Target, the transcriptional regulator PhoB from Methanoregulaceae (possibly a single domain of it): MVTISIIDDDSYIVEIFTLTFERAGYSVLSYTDPLHALRDLPGHNPCLIILDLMMTPITGLQFLDRWKTLDPPRSVPVVILSAWDVSPADREKYAREITRIIRKPVLPKALLGIVRELCPAGQDTESPL

Starting design, a 63-residue minibinder: HIPTRREVTLDFLDELDRALDENSSPSEERKIEIYLRLLAGYMPKAAQAERNVAAAKGGLPPQ

Structure prediction before any mutation:
Amino acid sequence: MVTISIIDDDSYIVEIFTLTFERAGYSVLSYTDPLHALRDLPGHNPCLIILDLMMTPITGLQFLDRWKTLDPPRSVPVVILSAWDVSPADREKYAREITRIIRKPVLPKALLGIVRELCPAGQDTESPL
Amino acid sequence: HIPTRREVTLDFLDELDRALDENSSPSEERKIEIYLRLLAGYMPKAAQAERNVAAAKGGLPPQ
């Protein structure tokens, strides 16, 4: 089963997206606390991280700063959710870490479409090739 | 029956799907308007469902 991780301090958003992905056949690791995510997520192997930028106590970019220094390093695609424009400077600085940037608000099925593109669920008839 | 937060959220997702289907080929702006309106109705129901479960069980896991 393919695992998607969601890191967003808005518990309503987390619940909505968690159930959207679970109904589509994904396993979901959800976190409303980015510091908890930093401690817990290395013990798992998600196919994708969906990461909000405007969080407390650290931002999504601060999460990425810490995430990319983990030992051993993690090479997991990161999809950013942001209500703000991500500056050209930040896009360049984090170009290696960020796979996709999506503006909030985003419809649950629109986000699911991106998840399916990046992490096809265990559908036997579909070939990634 | 007192719905759980999960059940309230599933009902919201079903309601959203129906609303988007009934407005065939809506603009992206219209889709977002529908989503935000339904979300505004969902949030108080989800909060109440979470509170009801917490009261019955002595609380959800701490955050």
């Amino acid at each position: 089963m393919v695992t998607i991780s969601i890191i967003d301090d808005d518990s309503y958003i987390v619940e909505i997206f968690t159930l959207t992905f679970e109904r589509a056949g994904y396993s979901v690791l959800s976190y409303t606390d980015p510091l908890h995510a930093l401690r817990d997520l290395p013990g798992h192997n998600p196919c994708l991280i969906i990461l909000d930028l405007m969080m407390t106590p650290i931002t999504g970019l601060q999460f990425l700063d810490r995430w990319k220094t983990l030992d051993p390093p993690r090479s997991v695609p990161v999809v950013i959710l942001s209500a703000w424009d991500v500056s050209p400077a930040d896009r360049e600085k984090y170009a290696r870490e960020i796979t996709r940037i999506i503006r909030k608000p985003v419809l649950p099925k629109a986000l699911l479409g991106i998840v399916r593109e990046l992490c096809p669920a265990g559908q036997d008839t579909e070939s990634p090739l | 029956h007192i719905p759980t937060r999960r059940e309230v959220t599933l009902d919201f997702l079903d309601e959203l799907d129906r609303a988007l289907d009934e407005n065939s080929s809506p603009s992206e702006e219209r889709k977002i308007e529908i989503y935000l309106r339904l979300l505004a109705g969902y949030m108080p129901k989800a909060a109440q469902a979470e509170r009801n479960v917490a009261a019955a069980k002595g609380g959800l896991p701490p955050q």

The site had a hydrophobic middle, formed by target Tyr12, Ile13, Ile16 and Leu19 on a helix and by nearby Pro105, Leu107 and Pro108. Around it lay the target's acidic Asp10, Glu15 and Glu22 and basic Arg23 and Lys109. The binder met this surface with two helices.

All structures and all shifts in binding were computed, and none was checked by measurement. Each step changed the incumbent, meaning the best design so far, and was compared with it.

## Step 1: p.Asp17Trp/p.Ala46Val

The p.Asp17Trp/p.Ala46Val variant was predicted to bind about as tightly as the incumbent. In binder helix 1, Asp17 had formed salt bridges with target Arg23 and Lys109, whereas tryptophan lay against Pro108 and Lys109. In helix 2, Val46 touched target Tyr12, as alanine had. Binder Leu13 lost target Pro108, and binder Arg5 gained target Glu15. New packing may have offset the lost charge pairs. Neither change was kept.

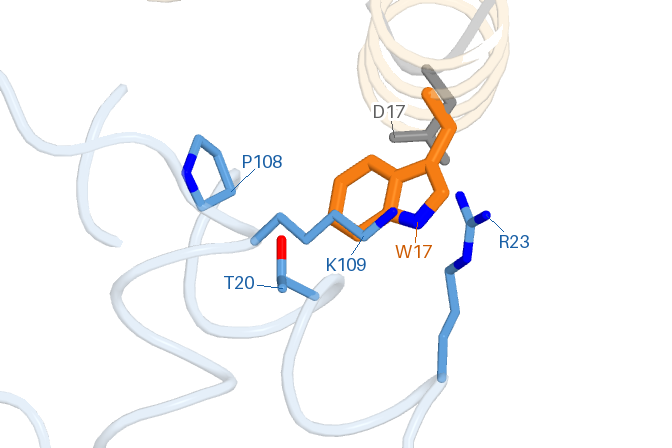
The p.Asp17Trp change, with the old side chain gray, the new one orange, and target Thr20, Arg23, Pro108 and Lys109 blue. Each close-up shows one of several predicted models, with close polar atoms joined by dashes; the text goes by what most predictions agree on, which may be fewer bonds.

## Step 2: p.Pro61Asn

My read on p.Pro61Asn was probably no real difference in predicted affinity. The position lay in a loop near the binder's C-terminus, where neither proline nor asparagine made lasting contact with the target. The starting design remained the incumbent.

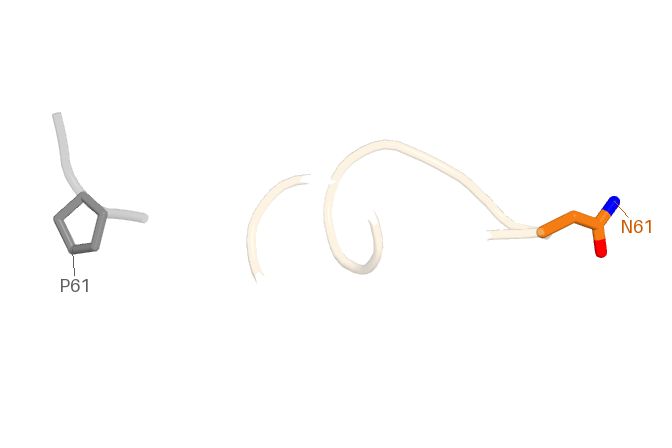
The p.Pro61Asn change, with the old binder laid onto the new pose and no target residue near enough to draw.

## Step 3: p.Phe12Ile/p.Leu39Lys

The computed binding outcome for p.Phe12Ile/p.Leu39Lys, against the incumbent, was a large loss. Binder Phe12 in helix 1 had rested on target Ile16, which binder Leu39 in helix 2 only grazed. The variant could not be placed reliably on the target. A smaller side chain at 12 and a charge at 39 could each have disturbed this hydrophobic patch, but their effects were not separated. Both were dropped.

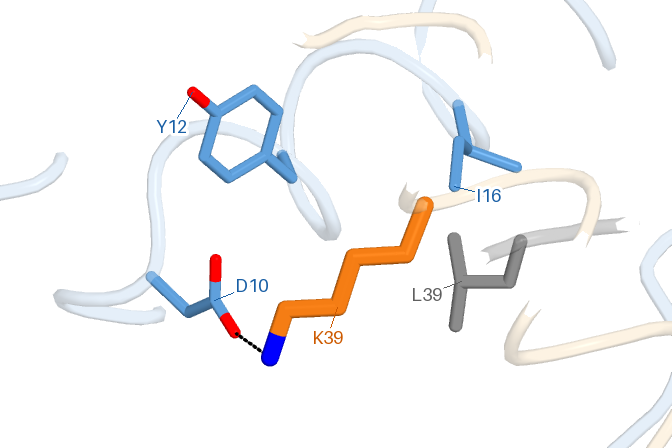
The p.Leu39Lys change with target Asp10, Tyr12 and Ile16.

## Step 4: p.Arg5Leu/p.Asp14Arg

The p.Arg5Leu/p.Asp14Arg variant was predicted to bind more tightly than the incumbent. In helix 1, binder Arg5 had hydrogen-bonded to target Ser11 and touched Tyr12, while leucine settled against target Glu15. Binder Asp14 had paired with target Arg23, so arginine there put two positive charges close together. Binder Asp17 also lost its bridge to Arg23, and binder Tyr42 left target Tyr12.

In return, binder Arg6 gained a salt bridge to target Glu15, and binder Glu50 gained a hydrogen bond and packing with target Tyr12. These may have outweighed the losses, though neither change could be credited alone. Both were carried forward.

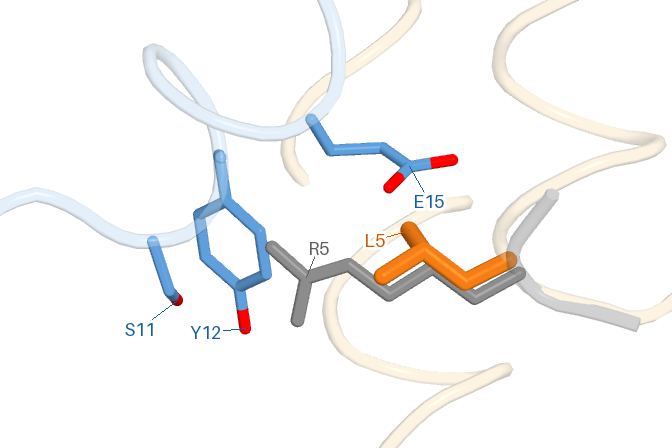
The p.Arg5Leu change with target Ser11, Tyr12 and Glu15.

## Step 5: p.Arg6Glu

I read p.Arg6Glu as a large loss in predicted affinity. Binder Arg6 in helix 1 had bridged target Glu15 and Glu22 while lying across Leu19. With glutamate, no dependable bound arrangement emerged. The likely cause was the charge reversal, which would replace attraction to two acidic side chains with repulsion. Arg6 stayed.

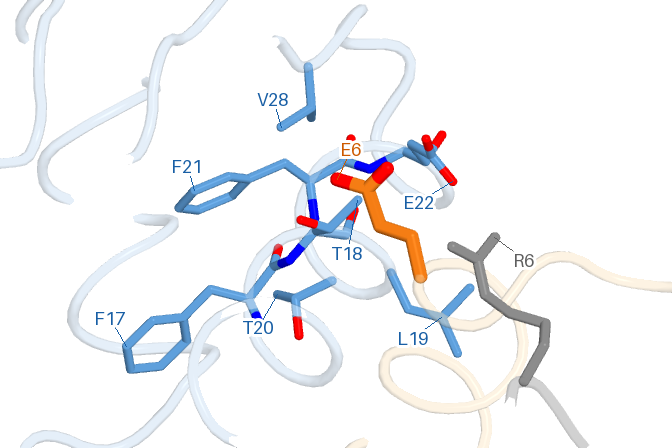
The p.Arg6Glu variant laid onto the earlier pose, with target residues including Thr18, Leu19 and Glu22.

## Step 6: p.Met43Arg

For p.Met43Arg, the modelled binding outcome relative to the incumbent was a gain. Binder Met43 in helix 2 had leaned on target Tyr12, whereas arginine formed a salt bridge with target Asp10. A long, positive side chain apparently suited this acidic loop residue at the edge of the site. The change was carried forward.

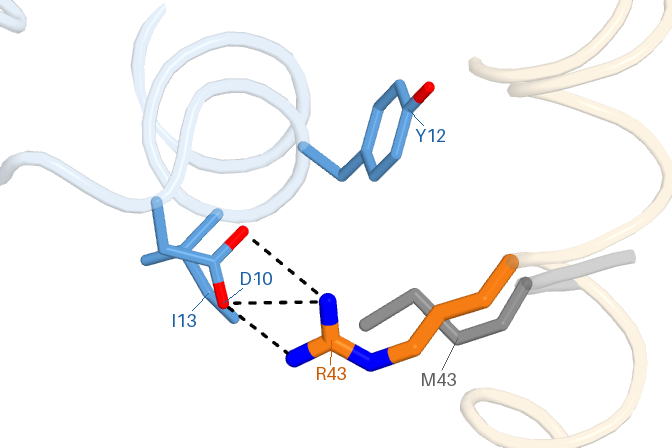
The p.Met43Arg change with target Asp10, Tyr12 and Ile13.

## Step 7: p.Leu36Tyr/p.Glu50Ile

The p.Leu36Tyr/p.Glu50Ile variant was expected to bind far less tightly than the incumbent. In helix 2, binder Tyr36 met target Pro105, as leucine had. Binder Ile50 only brushed target Ser11, giving up glutamate's hydrogen bond and packing with Tyr12. Binder Thr9 and Leu39 picked up contact with that tyrosine, but binder Tyr42 lost target Ile16. The missing hydrogen bond, the bulkier ring at 36, or both could have been responsible. Neither change was kept.

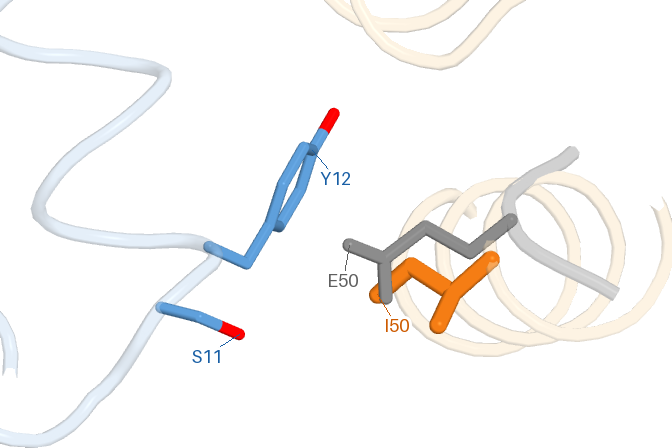
The p.Glu50Ile change with target Ser11 and Tyr12.

## Step 8: p.Tyr35Asp/p.Ala47Gln

My read on p.Tyr35Asp/p.Ala47Gln was a steep fall in computed affinity. Binder Tyr35 in helix 2 had covered target Pro105, Leu107 and Pro108. Aspartate reached only Leu107, which binder Ile32 no longer touched. Further along the helix, Gln47 made fuller contact with target Tyr12 than alanine had. A short, charged group on a nonpolar patch seemed the likelier problem, although the pairing left that unproven. The incumbent stood.

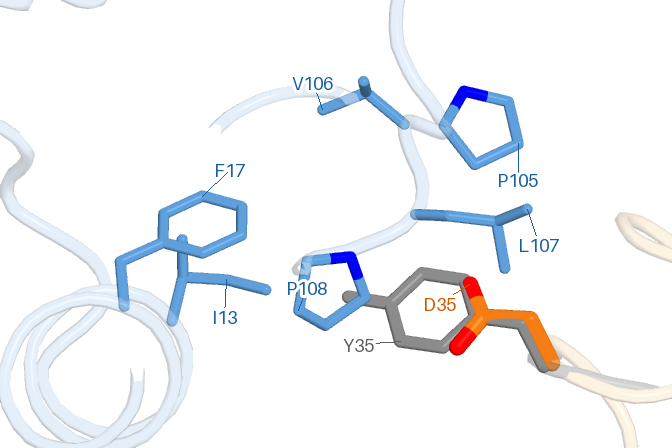
The p.Tyr35Asp change with target residues including Pro105, Leu107 and Pro108.

## Step 9: p.Arg43Tyr

Against the incumbent, the predicted binding outcome for p.Arg43Tyr was a loss. Tyrosine at this helix 2 position exchanged the salt bridge to target Asp10 for packing against Tyr12 and Ile16, and the binder shifted. Binder Val53 and Ala54 reached target Ala83 and Pro105, respectively, while binder Tyr35 lost Pro105 and binder Tyr42 lost Ile16. The added nonpolar contact apparently did not repay what was given up. Arg43 stayed.

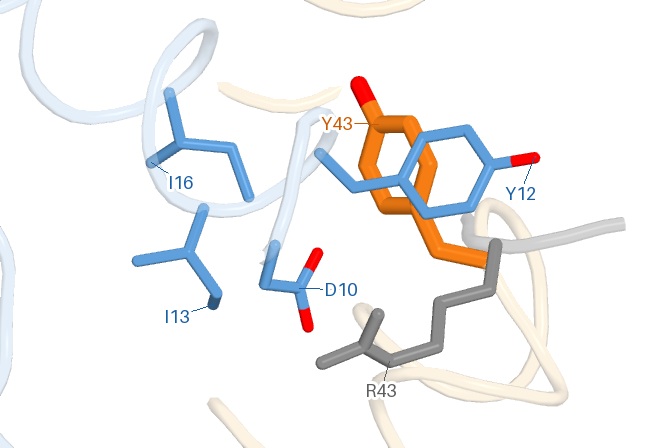
The p.Arg43Tyr change with target Asp10, Tyr12, Ile13 and Ile16.

## Step 10: p.Asp17Glu/p.Arg43Gln

The p.Asp17Glu/p.Arg43Gln variant was modelled as binding less tightly than the incumbent. The longer acid at binder position 17 moved its salt bridge from target Lys109 to Arg23, while still touching Lys109. Neutral Gln43 on the binder lost the bridge to target Asp10 and scarcely reached Tyr12. This agreed with step 9 in suggesting that charge at 43 mattered, though Glu17 may have contributed. Both changes were dropped.

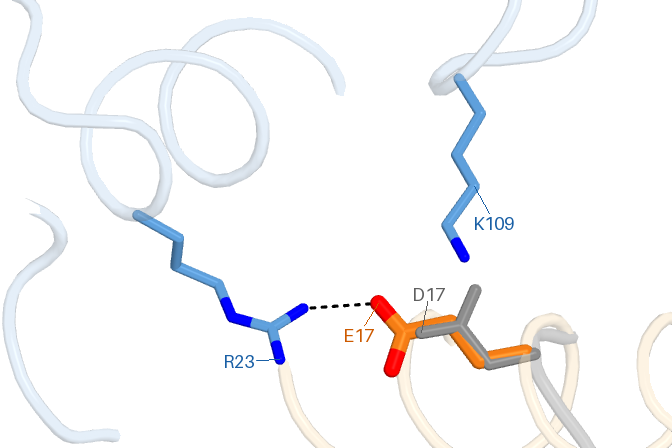
The p.Asp17Glu change with target Arg23 and Lys109.

## Step 11: p.Leu39Glu/p.Tyr42Glu

I read p.Leu39Glu/p.Tyr42Glu as a large loss in expected affinity. In helix 2, binder Leu39 had sat against target Ile13, and binder Tyr42 against target Ile16. The variant had no trustworthy placement on the target. Burying two carboxylates against isoleucines would cost them their hydration, and nearby target Asp10 and Glu15 may have repelled them. Neither was kept.

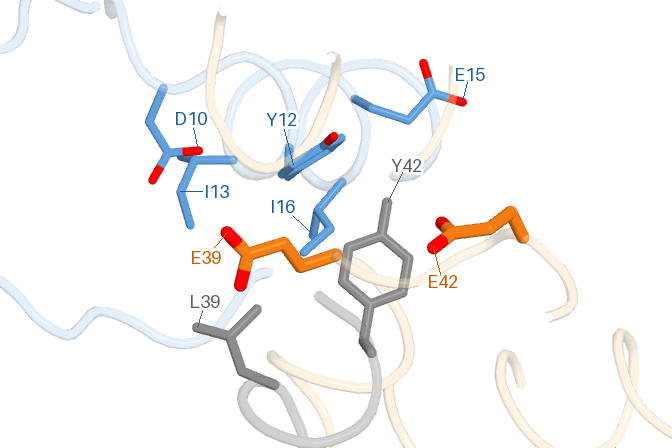
The p.Leu39Glu/p.Tyr42Glu variant laid onto the earlier pose, with target Asp10, Tyr12, Ile13, Glu15 and Ile16.

## Step 12: p.Ala46Met

The computed binding outcome for p.Ala46Met, compared with the incumbent, was a loss. Binder Ala46 in helix 2 had touched target Tyr12, and methionine extended to Ile16 as well. Binder Glu50 gained a hydrogen bond to target Ser11, but binder Tyr42 lost target Ile16 and binder Tyr35 lost target Pro105. The long side chain may have crowded out existing packing, whereas the shorter valine had seemed tolerable within the pair in step 1. Ala46 stayed.

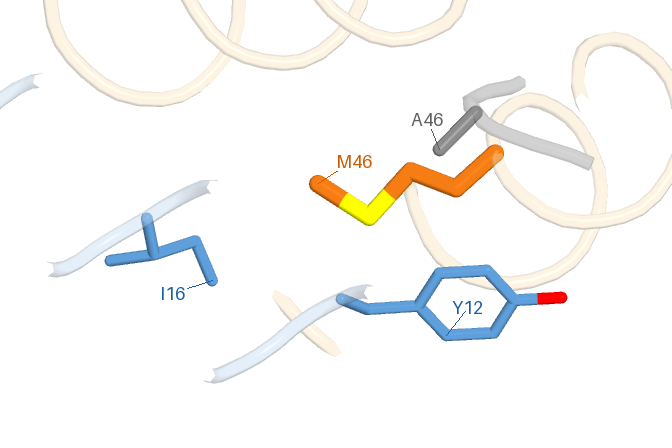
The p.Ala46Met change with target Tyr12 and Ile16.

## Step 13: p.Arg6Tyr/p.Lys31Met

The p.Arg6Tyr/p.Lys31Met variant was predicted to bind much less tightly than the incumbent. Binder Arg6 had paired with target Glu15 and Glu22, and binder Lys31 in helix 2 had lain against target Leu107. The modelled complex was too uncertain to assign new contacts. Tyrosine could not supply arginine's salt bridges, an explanation consistent with step 5, but a cost from Met31 was not excluded. The incumbent stood.

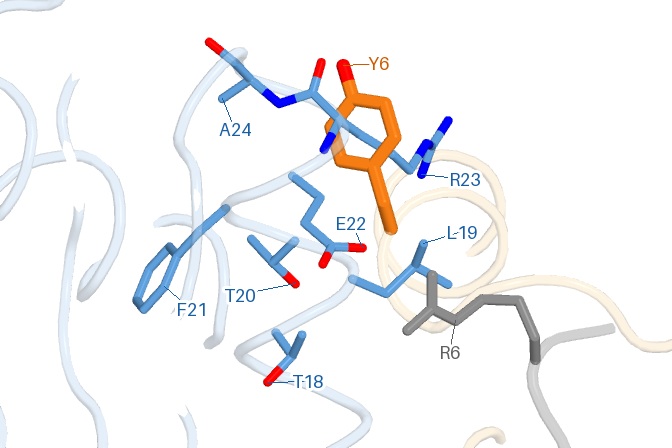
The p.Arg6Tyr change laid onto the earlier pose, with target residues including Leu19, Glu22 and Arg23.

## Step 14: p.Glu7Asp/p.Pro26Ser

My read on p.Glu7Asp/p.Pro26Ser was a gain in predicted affinity. Neither binder position 7 in helix 1 nor position 26 in a loop held a stable contact with the target, before or after. Binder Arg14 was no longer close to target Arg23, which may have eased repulsion, but binder Lys31 lost target Leu107 and binder Tyr35 lost target Pro105. The contacts did not clearly explain the gain. Both changes were carried forward.

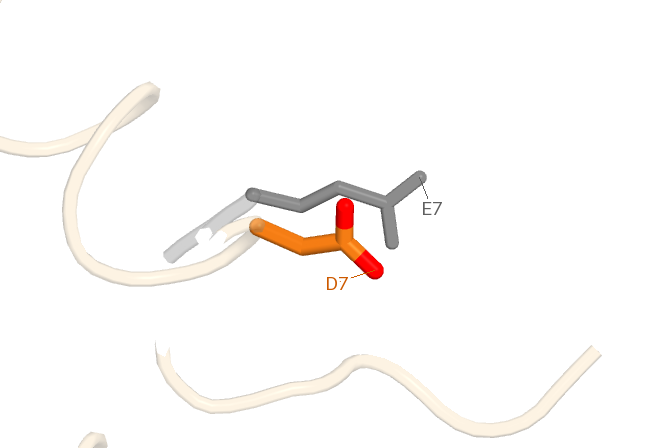
The p.Glu7Asp change, with no target residue near enough to draw.

## Step 15: p.Leu5Tyr/p.Phe12Val

For p.Leu5Tyr/p.Phe12Val, the modelled binding outcome against the incumbent was a large loss. In helix 1, binder Leu5 had contacted target Tyr12 and Glu15, while tyrosine kept Tyr12 and hydrogen-bonded to the backbone of target Ser11. Binder Val12 lost phenylalanine's contact with target Ile16. The binder shifted, separating its Arg6 from target Glu22 and its Glu50 from target Tyr12. As in step 3, shrinking Phe12 may have removed needed support, but again it was not changed alone. Both changes were dropped.

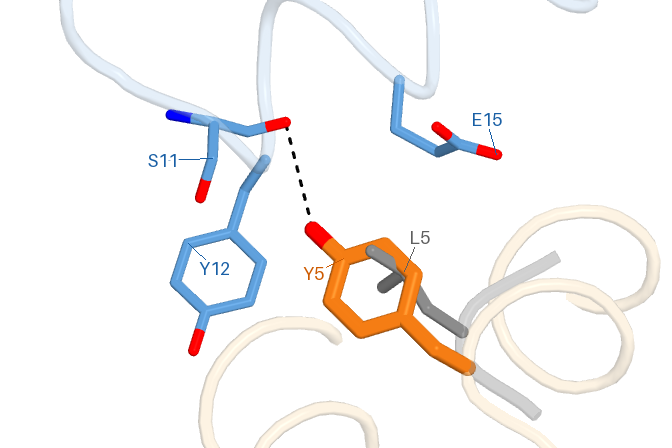
The p.Leu5Tyr change with target Ser11, Tyr12 and Glu15.

## Step 16: p.Tyr35Ile

Taken alone, p.Tyr35Ile was predicted to weaken binding relative to the incumbent. Binder Tyr35 had spanned target Leu107 and Pro108, whereas isoleucine met Pro105 and Leu107. Binder Ile32 lost target Leu107, as it had in step 8. Hydrophobicity alone therefore seemed insufficient at this helix 2 position, and the ring's breadth and reach probably mattered. Tyr35 stayed.

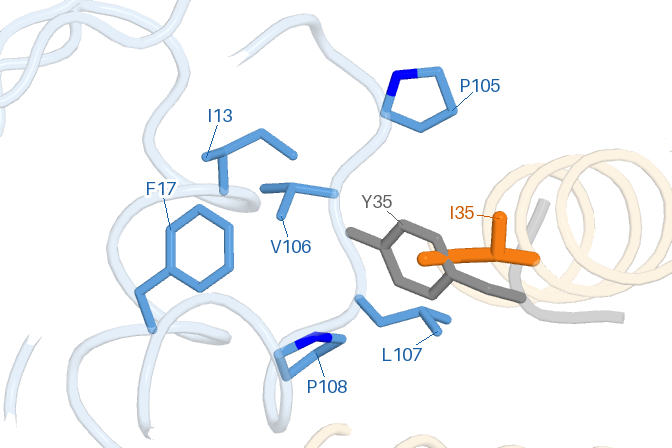
The p.Tyr35Ile change with target residues including Pro105, Leu107 and Pro108.

## Final design

The best design was the incumbent from step 14, carrying p.Arg5Leu/p.Glu7Asp/p.Asp14Arg/p.Pro26Ser/p.Met43Arg. It was predicted to bind far better than the start.

Final sequence: HIPTLRDVTLDFLRELDRALDENSSSSEERKIEIYLRLLAGYRPKAAQAERNVAAAKGGLPPQ

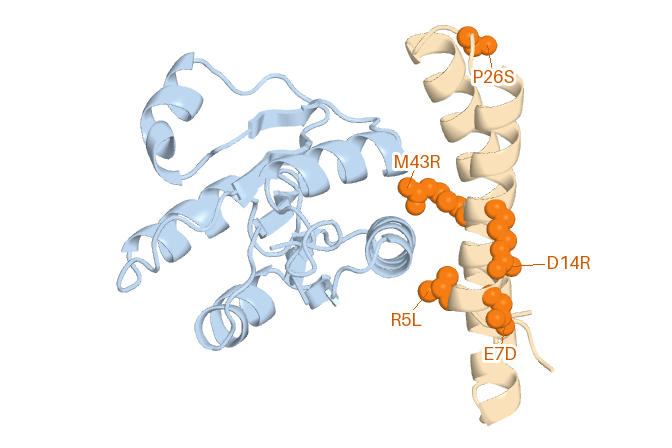
The whole final complex, with the target pale blue, the binder pale orange, and side chains that differ from the start as orange spheres.

## What the target wanted

The predictions favored positive side chains facing the target's acids: binder Arg6 between target Glu15 and Glu22, and binder Arg43 beside target Asp10. They also favored a broad ring, binder Tyr35, over target Leu107 and Pro108, and a small residue, binder Ala46, against target Tyr12. Single changes supported all four preferences.

Paired changes suggested, less firmly, keeping large hydrophobic side chains at binder 12, 39 and 42 over target Ile13 and Ile16, leucine at binder 5 and 36, and binder Glu50 as a hydrogen-bond partner for target Tyr12. Binder Thr9, Leu10 and Leu13 covered target Leu19 but were never varied.

The predictions argued against removing the positive charge at binder 6 or 43, putting charges on the hydrophobic middle, shrinking the rings at 12 or 35, and adding a long side chain at 46. New contacts often came at the expense of existing ones, so a change was best judged across the whole interface.